Designing a nanobody against V-type ATP synthase subunit F

The target was V-type ATP synthase subunit F from an Acholeplasmataceae bacterium.

Target sequence: MKAIYALGNSKTVFLFQSIGIEAFLVTNEKAFNEKLKELTNAKIIIVAETLAPFLSDSQKYEKETYPIILFLPMEGKESGLGLEQLKKDVEKAIGIALLR

Starting nanobody, numbered sequentially along the chain: QVQLVESGGGSVQAGGSLRLSCAASGTVSSINIAGWFRQAPGKEREGVAALRIRLDLPYYADSVKGRFTVSLDNAKNTVYLQMNSLKPEDTALYYCAAAPFVIYPFFAERFYDYWGQGTQVTVSA

Computed backbone of the complex, before any changes:
Amino acid sequence: MKAIYALGNSKTVFLFQSIGIEAFLVTNEKAFNEKLKELTNAKIIIVAETLAPFLSDSQKYEKETYPIILFLPMEGKESGLGLEQLKKDVEKAIGIALLR
Amino acid sequence: QVQLVESGGGSVQAGGSLRLSCAASGTVSSINIAGWFRQAPGKEREGVAALRIRLDLPYYADSVKGRFTVSLDNAKNTVYLQMNSLKPEDTALYYCAAAPFVIYPFFAERFYDYWGQGTQVTVSA
């Protein structure tokens, strides 16, 4: 059972599987919120920045809420150089989320 | 490294307005979220507003929605907090904060790397 997942609105989200993160394609607000509810054991969900408007419930301001959501840009990361930078950003952001 | 300096605090009567400024310097291109926090005497510091820089997308605490507006002047590397219809309950030391990563919850202080020293806002009845 994985504690970290990725959600994106284009096929670029599946780049996360190359670094061991289970990814889901969600293309509308209903699908996005349903997937969030399904991932009940998630500690961290990585979310494409393009999905930001769908997270209206994020306006609830609890300090210790799980999952922690990392908003990352996913566009233009398909190349090998883009993938390496994505991996570095993900590892750094996960460290902040888990260790602070 | 990023330095943040708040200004615009002061005293105002209830119903009044103030605009706070947060000027950023240093490696400001790395910043993707800015936040405003406040601490009233004897209380825990609380989030007030946040702004997703690249998206220009604001978020507000329920207690300030409709009264406060966060905005960005990208040319000046300055984030503003426009505070209207001020109440005595808004009296606090206001801090600006910034971070390179956008991490929810947006008002979790531990996710903000850089902090200003604060500017005092006092609202009299």

Every structure and binding outcome described here was predicted by computation rather than measured.

The first design carried I103→Y in the nanobody's CDR3 and scored about level with the start. Isoleucine had touched only target I96, whereas tyrosine also reached I68, L70, A93 and A97 and hydrogen-bonded to the A93 backbone. Binder R110 lost a hydrogen bond to the backbone of target R100, which may have offset the gain. The mutation was set aside.

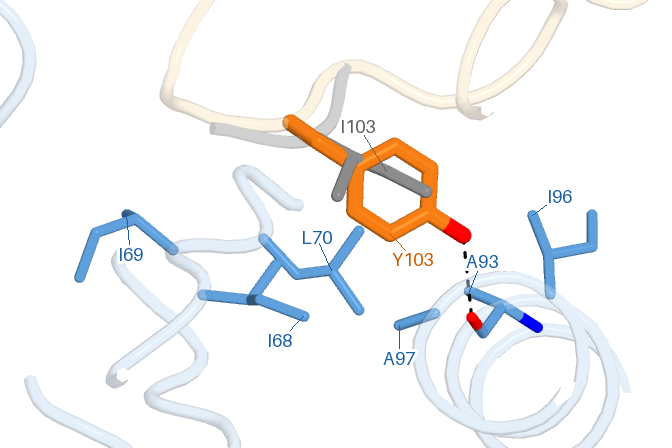
I103→Y, with the old side chain in gray, the new one in orange and target residues including I68, L70, A93 and I96 in blue. These views use one predicted model apiece and draw its polar contacts as dashes; the text follows the consensus of the predictions, so the two can differ.

With V102→L/P105→R in CDR3, computed binding went down sharply. V102 had lain against target F71, their backbones hydrogen-bonded, and P105 had rested on target E62. The mutant could not be placed reliably on the target, so its contacts offered no explanation, and neither mutation could be blamed alone.

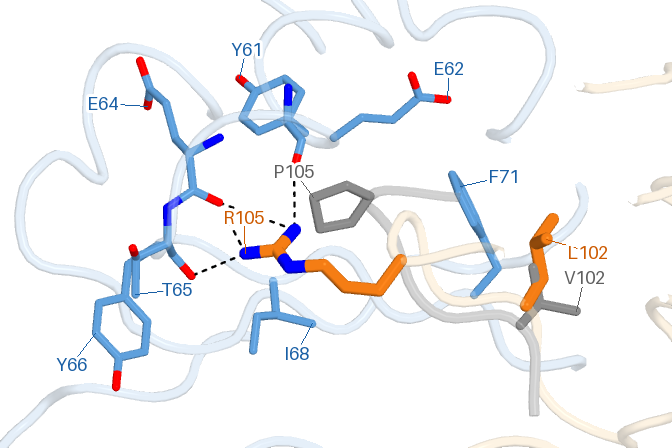
V102→L/P105→R near target Y61, E62, I68 and F71.

The predicted effect of F106→G, also in CDR3, was negative. The phenylalanine had met the ring of target F71, while glycine only grazed target E62. Binder R52 also left F71, and new contacts from binder R54 and L55 to target E49 apparently did not make up for uncovering that aromatic surface.

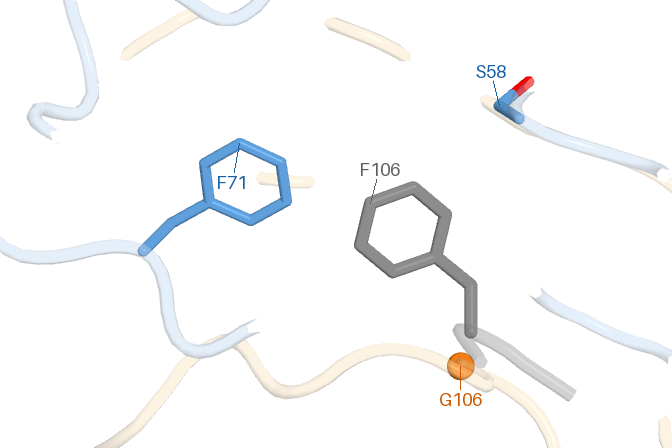
F106→G beside target S58 and F71.

F111→Q, further along CDR3, scored far below the start. F111 had sat against target I68, I96 and A97, and without it no dependable binding arrangement emerged. A polar amide was probably a poor partner for this hydrocarbon patch.

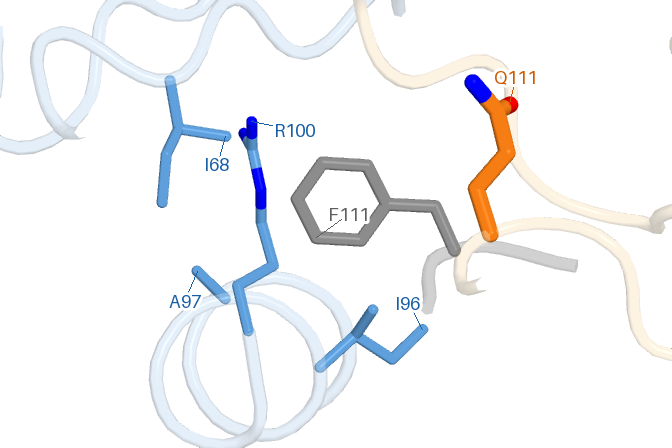
F111→Q with target I68, I96, A97 and R100.

F111→L at the same position left computed binding essentially unchanged and was not kept. Leucine held on to target I96 but not I68 or A97, while binder R110 traded a hydrogen bond to the backbone of target R100 for one to A97. Set beside glutamine, this suggested that hydrophobicity mattered more here than the ring itself.

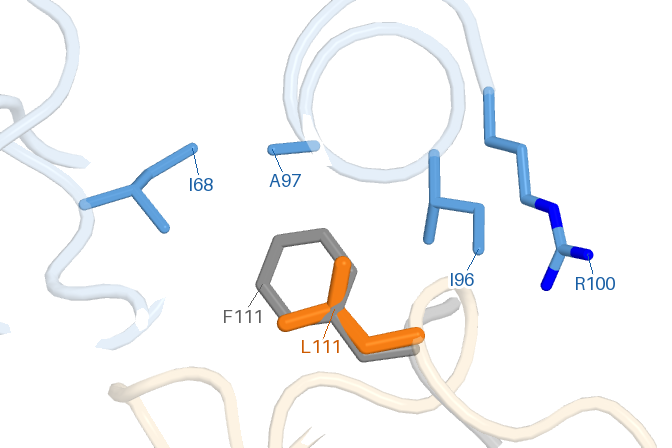
F111→L with target I68, I96, A97 and R100.

F101→V in CDR3 sent computed binding down. Phenylalanine had spanned target L72 and the helical residues D89, K92, A93 and I96, but valine reached only A93 and I96, and binder F111 slipped off target A97. Hydrophobicity alone seemed insufficient here without the size to cover the helix face.

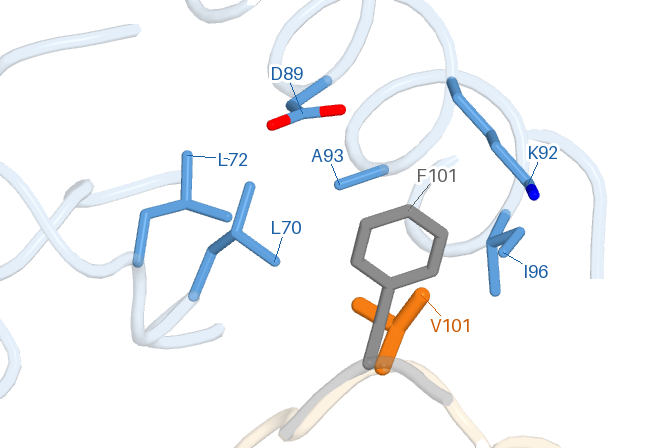
F101→V among target L72, D89, K92, A93 and I96.

For Y104→A, in the middle of CDR3, the predicted effect was positive, and this became the best design so far. Alanine preserved both the backbone hydrogen bond and the packing with target I69, so neither needed the ring. Meanwhile binder Y59 gained contact with target K60 and Y61, and binder P105 with target Y61. Removing the bulky tyrosine may have let these neighboring surfaces settle together.

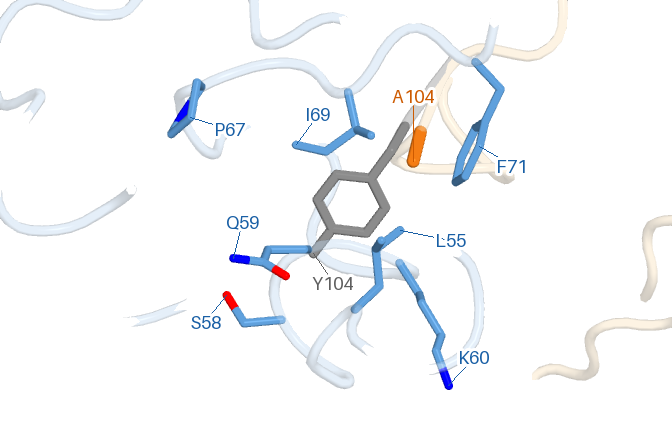
Y104→A near target L55, S58, K60 and I69.

I103→Y was then made on the A104 background, where it scored above the best design so far and was kept. Isoleucine had touched target L70 and I96. Tyrosine added I68, A93, A97 and the hydrogen bond to the A93 backbone, its ring suiting the nonpolar surface between strand and helix. These were the same contacts tyrosine had made earlier, but this time binder R110 gained a salt bridge to target E64 instead of losing a hydrogen bond. The benefit apparently depended on the smaller neighbor at 104.

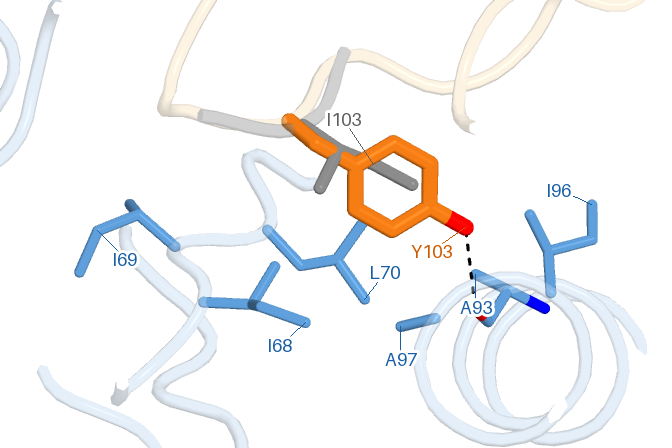
I103→Y with target I68, L70, A93, I96 and A97.

Y59→F/Y103→K, in CDR2 and CDR3, had a strongly negative predicted effect. F59 stayed against target K60 but lost Y61. K103 retained the hydrogen bond to target A93 yet gave up I68, I96 and A97. Binder F101 also left target I96, and binder R110 loosened its hold on target R100. A charge in that nonpolar site was the likelier culprit, although the two mutations were not tested separately.

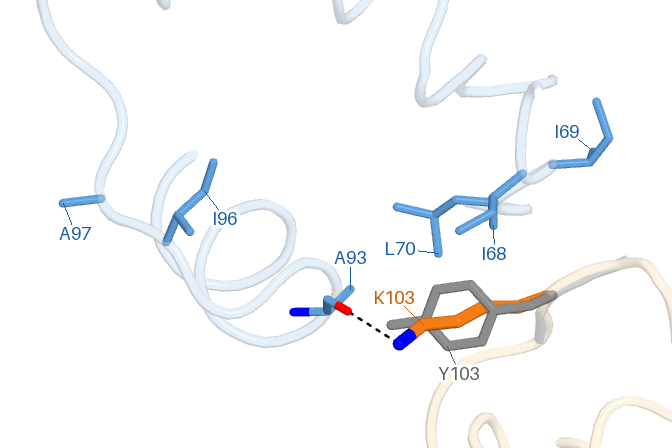
Y103→K among target I68, L70, A93, I96 and A97.

The design with R54→V/P105→H, again in CDR2 and CDR3, scored below the best design so far. Valine forfeited the salt bridge to target E49, which binder R52 took over. Proline had touched target Y61, E62 and K63, and histidine exchanged K63 for I68 while hydrogen-bonding to the Y61 and E64 backbones. Those gains came with losses: binder Y103 left target A97, and the salt bridge from binder R110 to target E64 broke.

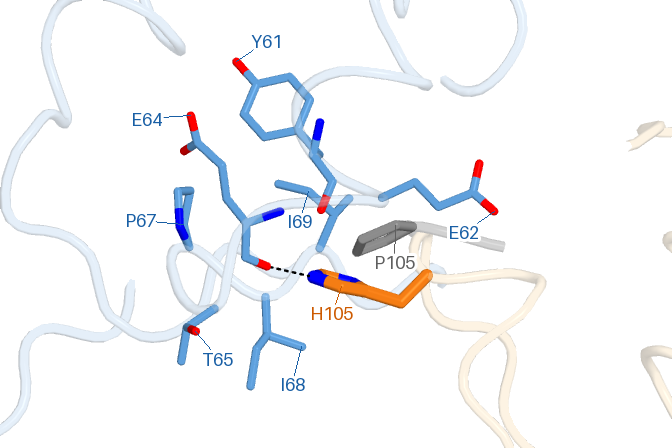
P105→H beside target Y61, E62, E64 and I68.

With L57→V in CDR2 and F107→W in CDR3, together L57→V/F107→W, computed binding went down. The shorter valine lost leucine's faint contact with target A52, and tryptophan merely leaned on target Y61 as phenylalanine had. Binder R52 gained a salt bridge to target E49 as binder R110 lost its own to E64. These changes did not single out a cause.

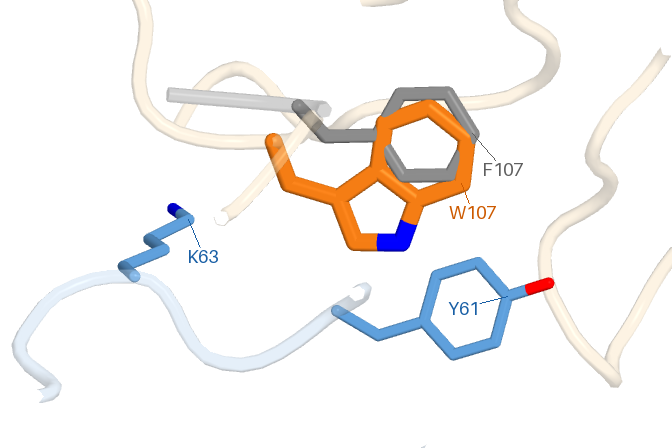
F107→W next to target Y61 and K63.

L55→F in the binder's CDR2 scored below the best design so far. Leucine had only brushed target E49, and phenylalanine made fuller contact, so the contacts did not explain the drop. Possibly a large nonpolar ring was an unfavorable neighbor for the carboxylate.

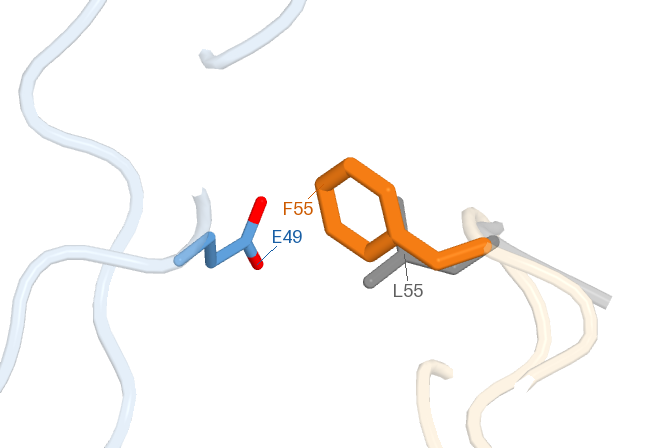
Binder L55→F beside target E49.

D113→K, near the end of CDR3, made no appreciable difference to computed binding and was not adopted. The salt bridge to target R100 disappeared, as did binder R110's bridge to target E64 and much of its contact with R100. Elsewhere, binder L57, Y59 and Y60 picked up target A52, S58 and Q59, respectively. The lost interactions were either of little value or compensated by these.

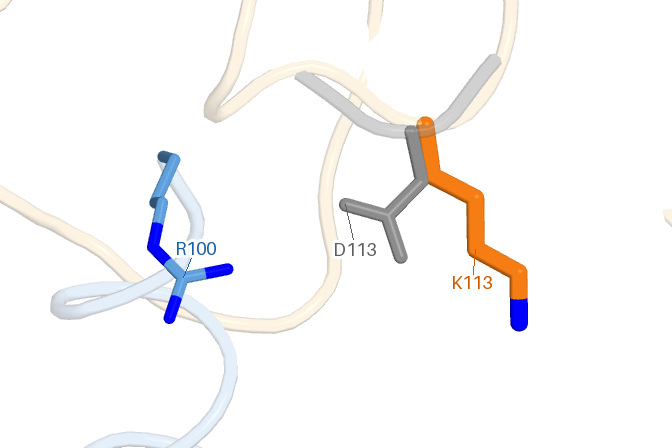
D113→K beside target R100.

R52→F/L57→I, both in CDR2, moved computed binding up, and the pair was carried forward. Arginine had touched target F71, while phenylalanine covered E49 and A52 as well. Isoleucine turned a glancing contact with target A52 into packing against A52 and P53. Binder N32 and Y60 gained hydrogen bonds to target E49 and Q59, although binder R110 lost its bridge to target E64. Better nonpolar coverage of this helix plausibly accounted for the gain.

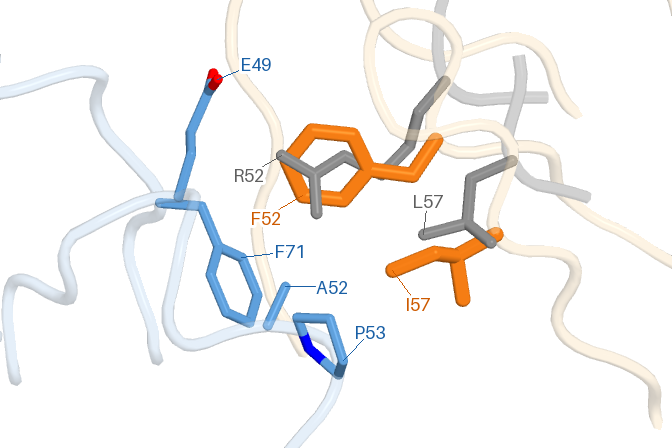
R52→F/L57→I with target E49, A52, P53 and F71.

The reversion I57→L scored on a par with the best design so far, so isoleucine stayed. Leucine now reached target A52 and P53 just as isoleucine did. This pointed to F52 as the main source of the preceding improvement.

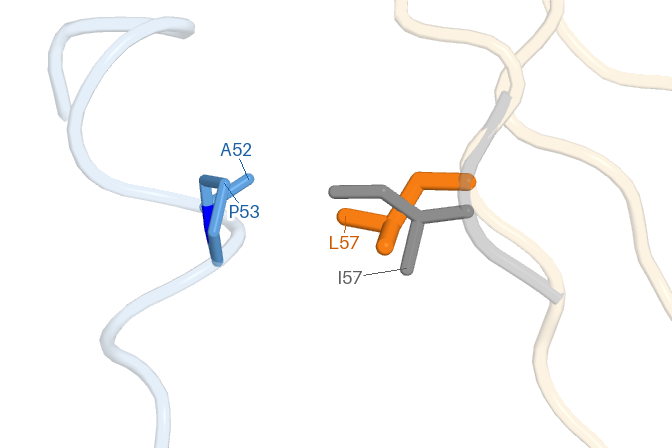
I57→L against target A52 and P53.

The predicted effect of R54→V/F111→M was negative. Valine gave up the salt bridge and scarcely reached target E49, while methionine kept target I96 and A97 but lost I68. The hydrogen bonds from binder N32 and Y60 also vanished. Both designs containing V54 had now fared worse, but each carried a second mutation, so valine remained only a suspect.

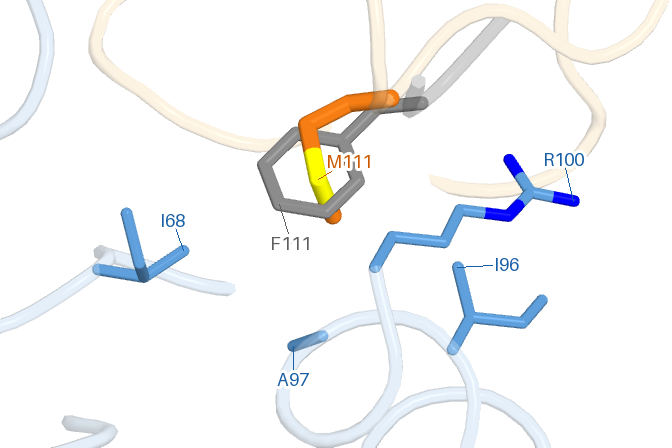
F111→M with target I68, I96, A97 and R100.

With R54→N alone, computed binding held steady, and arginine was retained. Asparagine replaced the salt bridge and packing against target E49 with a hydrogen bond. A neutral polar partner therefore seemed to serve this glutamate about as well as a positive charge.

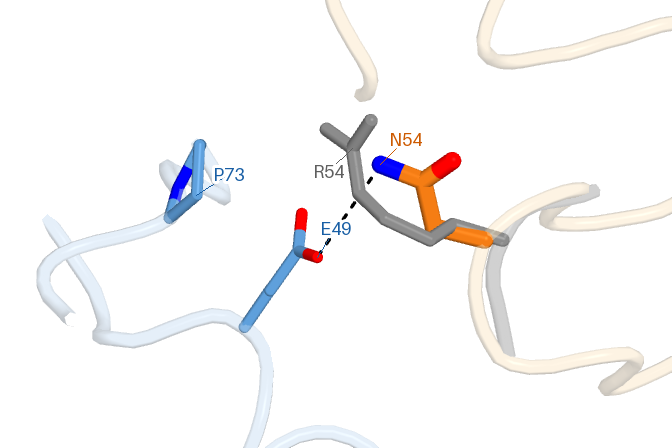
R54→N near target E49 and P73.

The best design overall carried R52→F/L57→I/I103→Y/Y104→A. It scored far above the start, and its interface was predicted with confidence.

Final nanobody: QVQLVESGGGSVQAGGSLRLSCAASGTVSSINIAGWFRQAPGKEREGVAALFIRLDIPYYADSVKGRFTVSLDNAKNTVYLQMNSLKPEDTALYYCAAAPFVYAPFFAERFYDYWGQGTQVTVSA

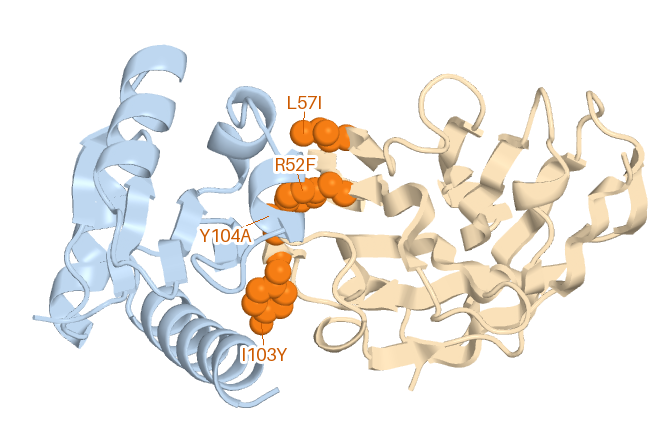
The whole final complex, with the target in pale blue, the binder in pale orange and the side chains that differ from the start as orange spheres.

Taken together, the predictions favored a CDR3 that paired its backbone with a target strand, binder V102 with target F71 and binder A104 with target I69, while laying large nonpolar side chains across that strand and the helix bearing A93, I96 and A97. That meant phenylalanine at binder position 101, tyrosine at 103 together with a small residue at 104, and phenylalanine or leucine at 111. Around target F71, they favored phenylalanines at binder positions 52 and 106, supported by isoleucine or leucine at 57 and by a hydrogen-bond donor, arginine or asparagine, at 54 facing target E49. The salt bridge from binder D113 appeared dispensable.

The predictions disfavored shrinking binder F101 or F106, putting polar glutamine at 111, or enlarging binder L55 to phenylalanine. Lysine at 103, valine at 54, leucine at 102 and replacements for P105 also looked best avoided, although that evidence came only from paired mutations.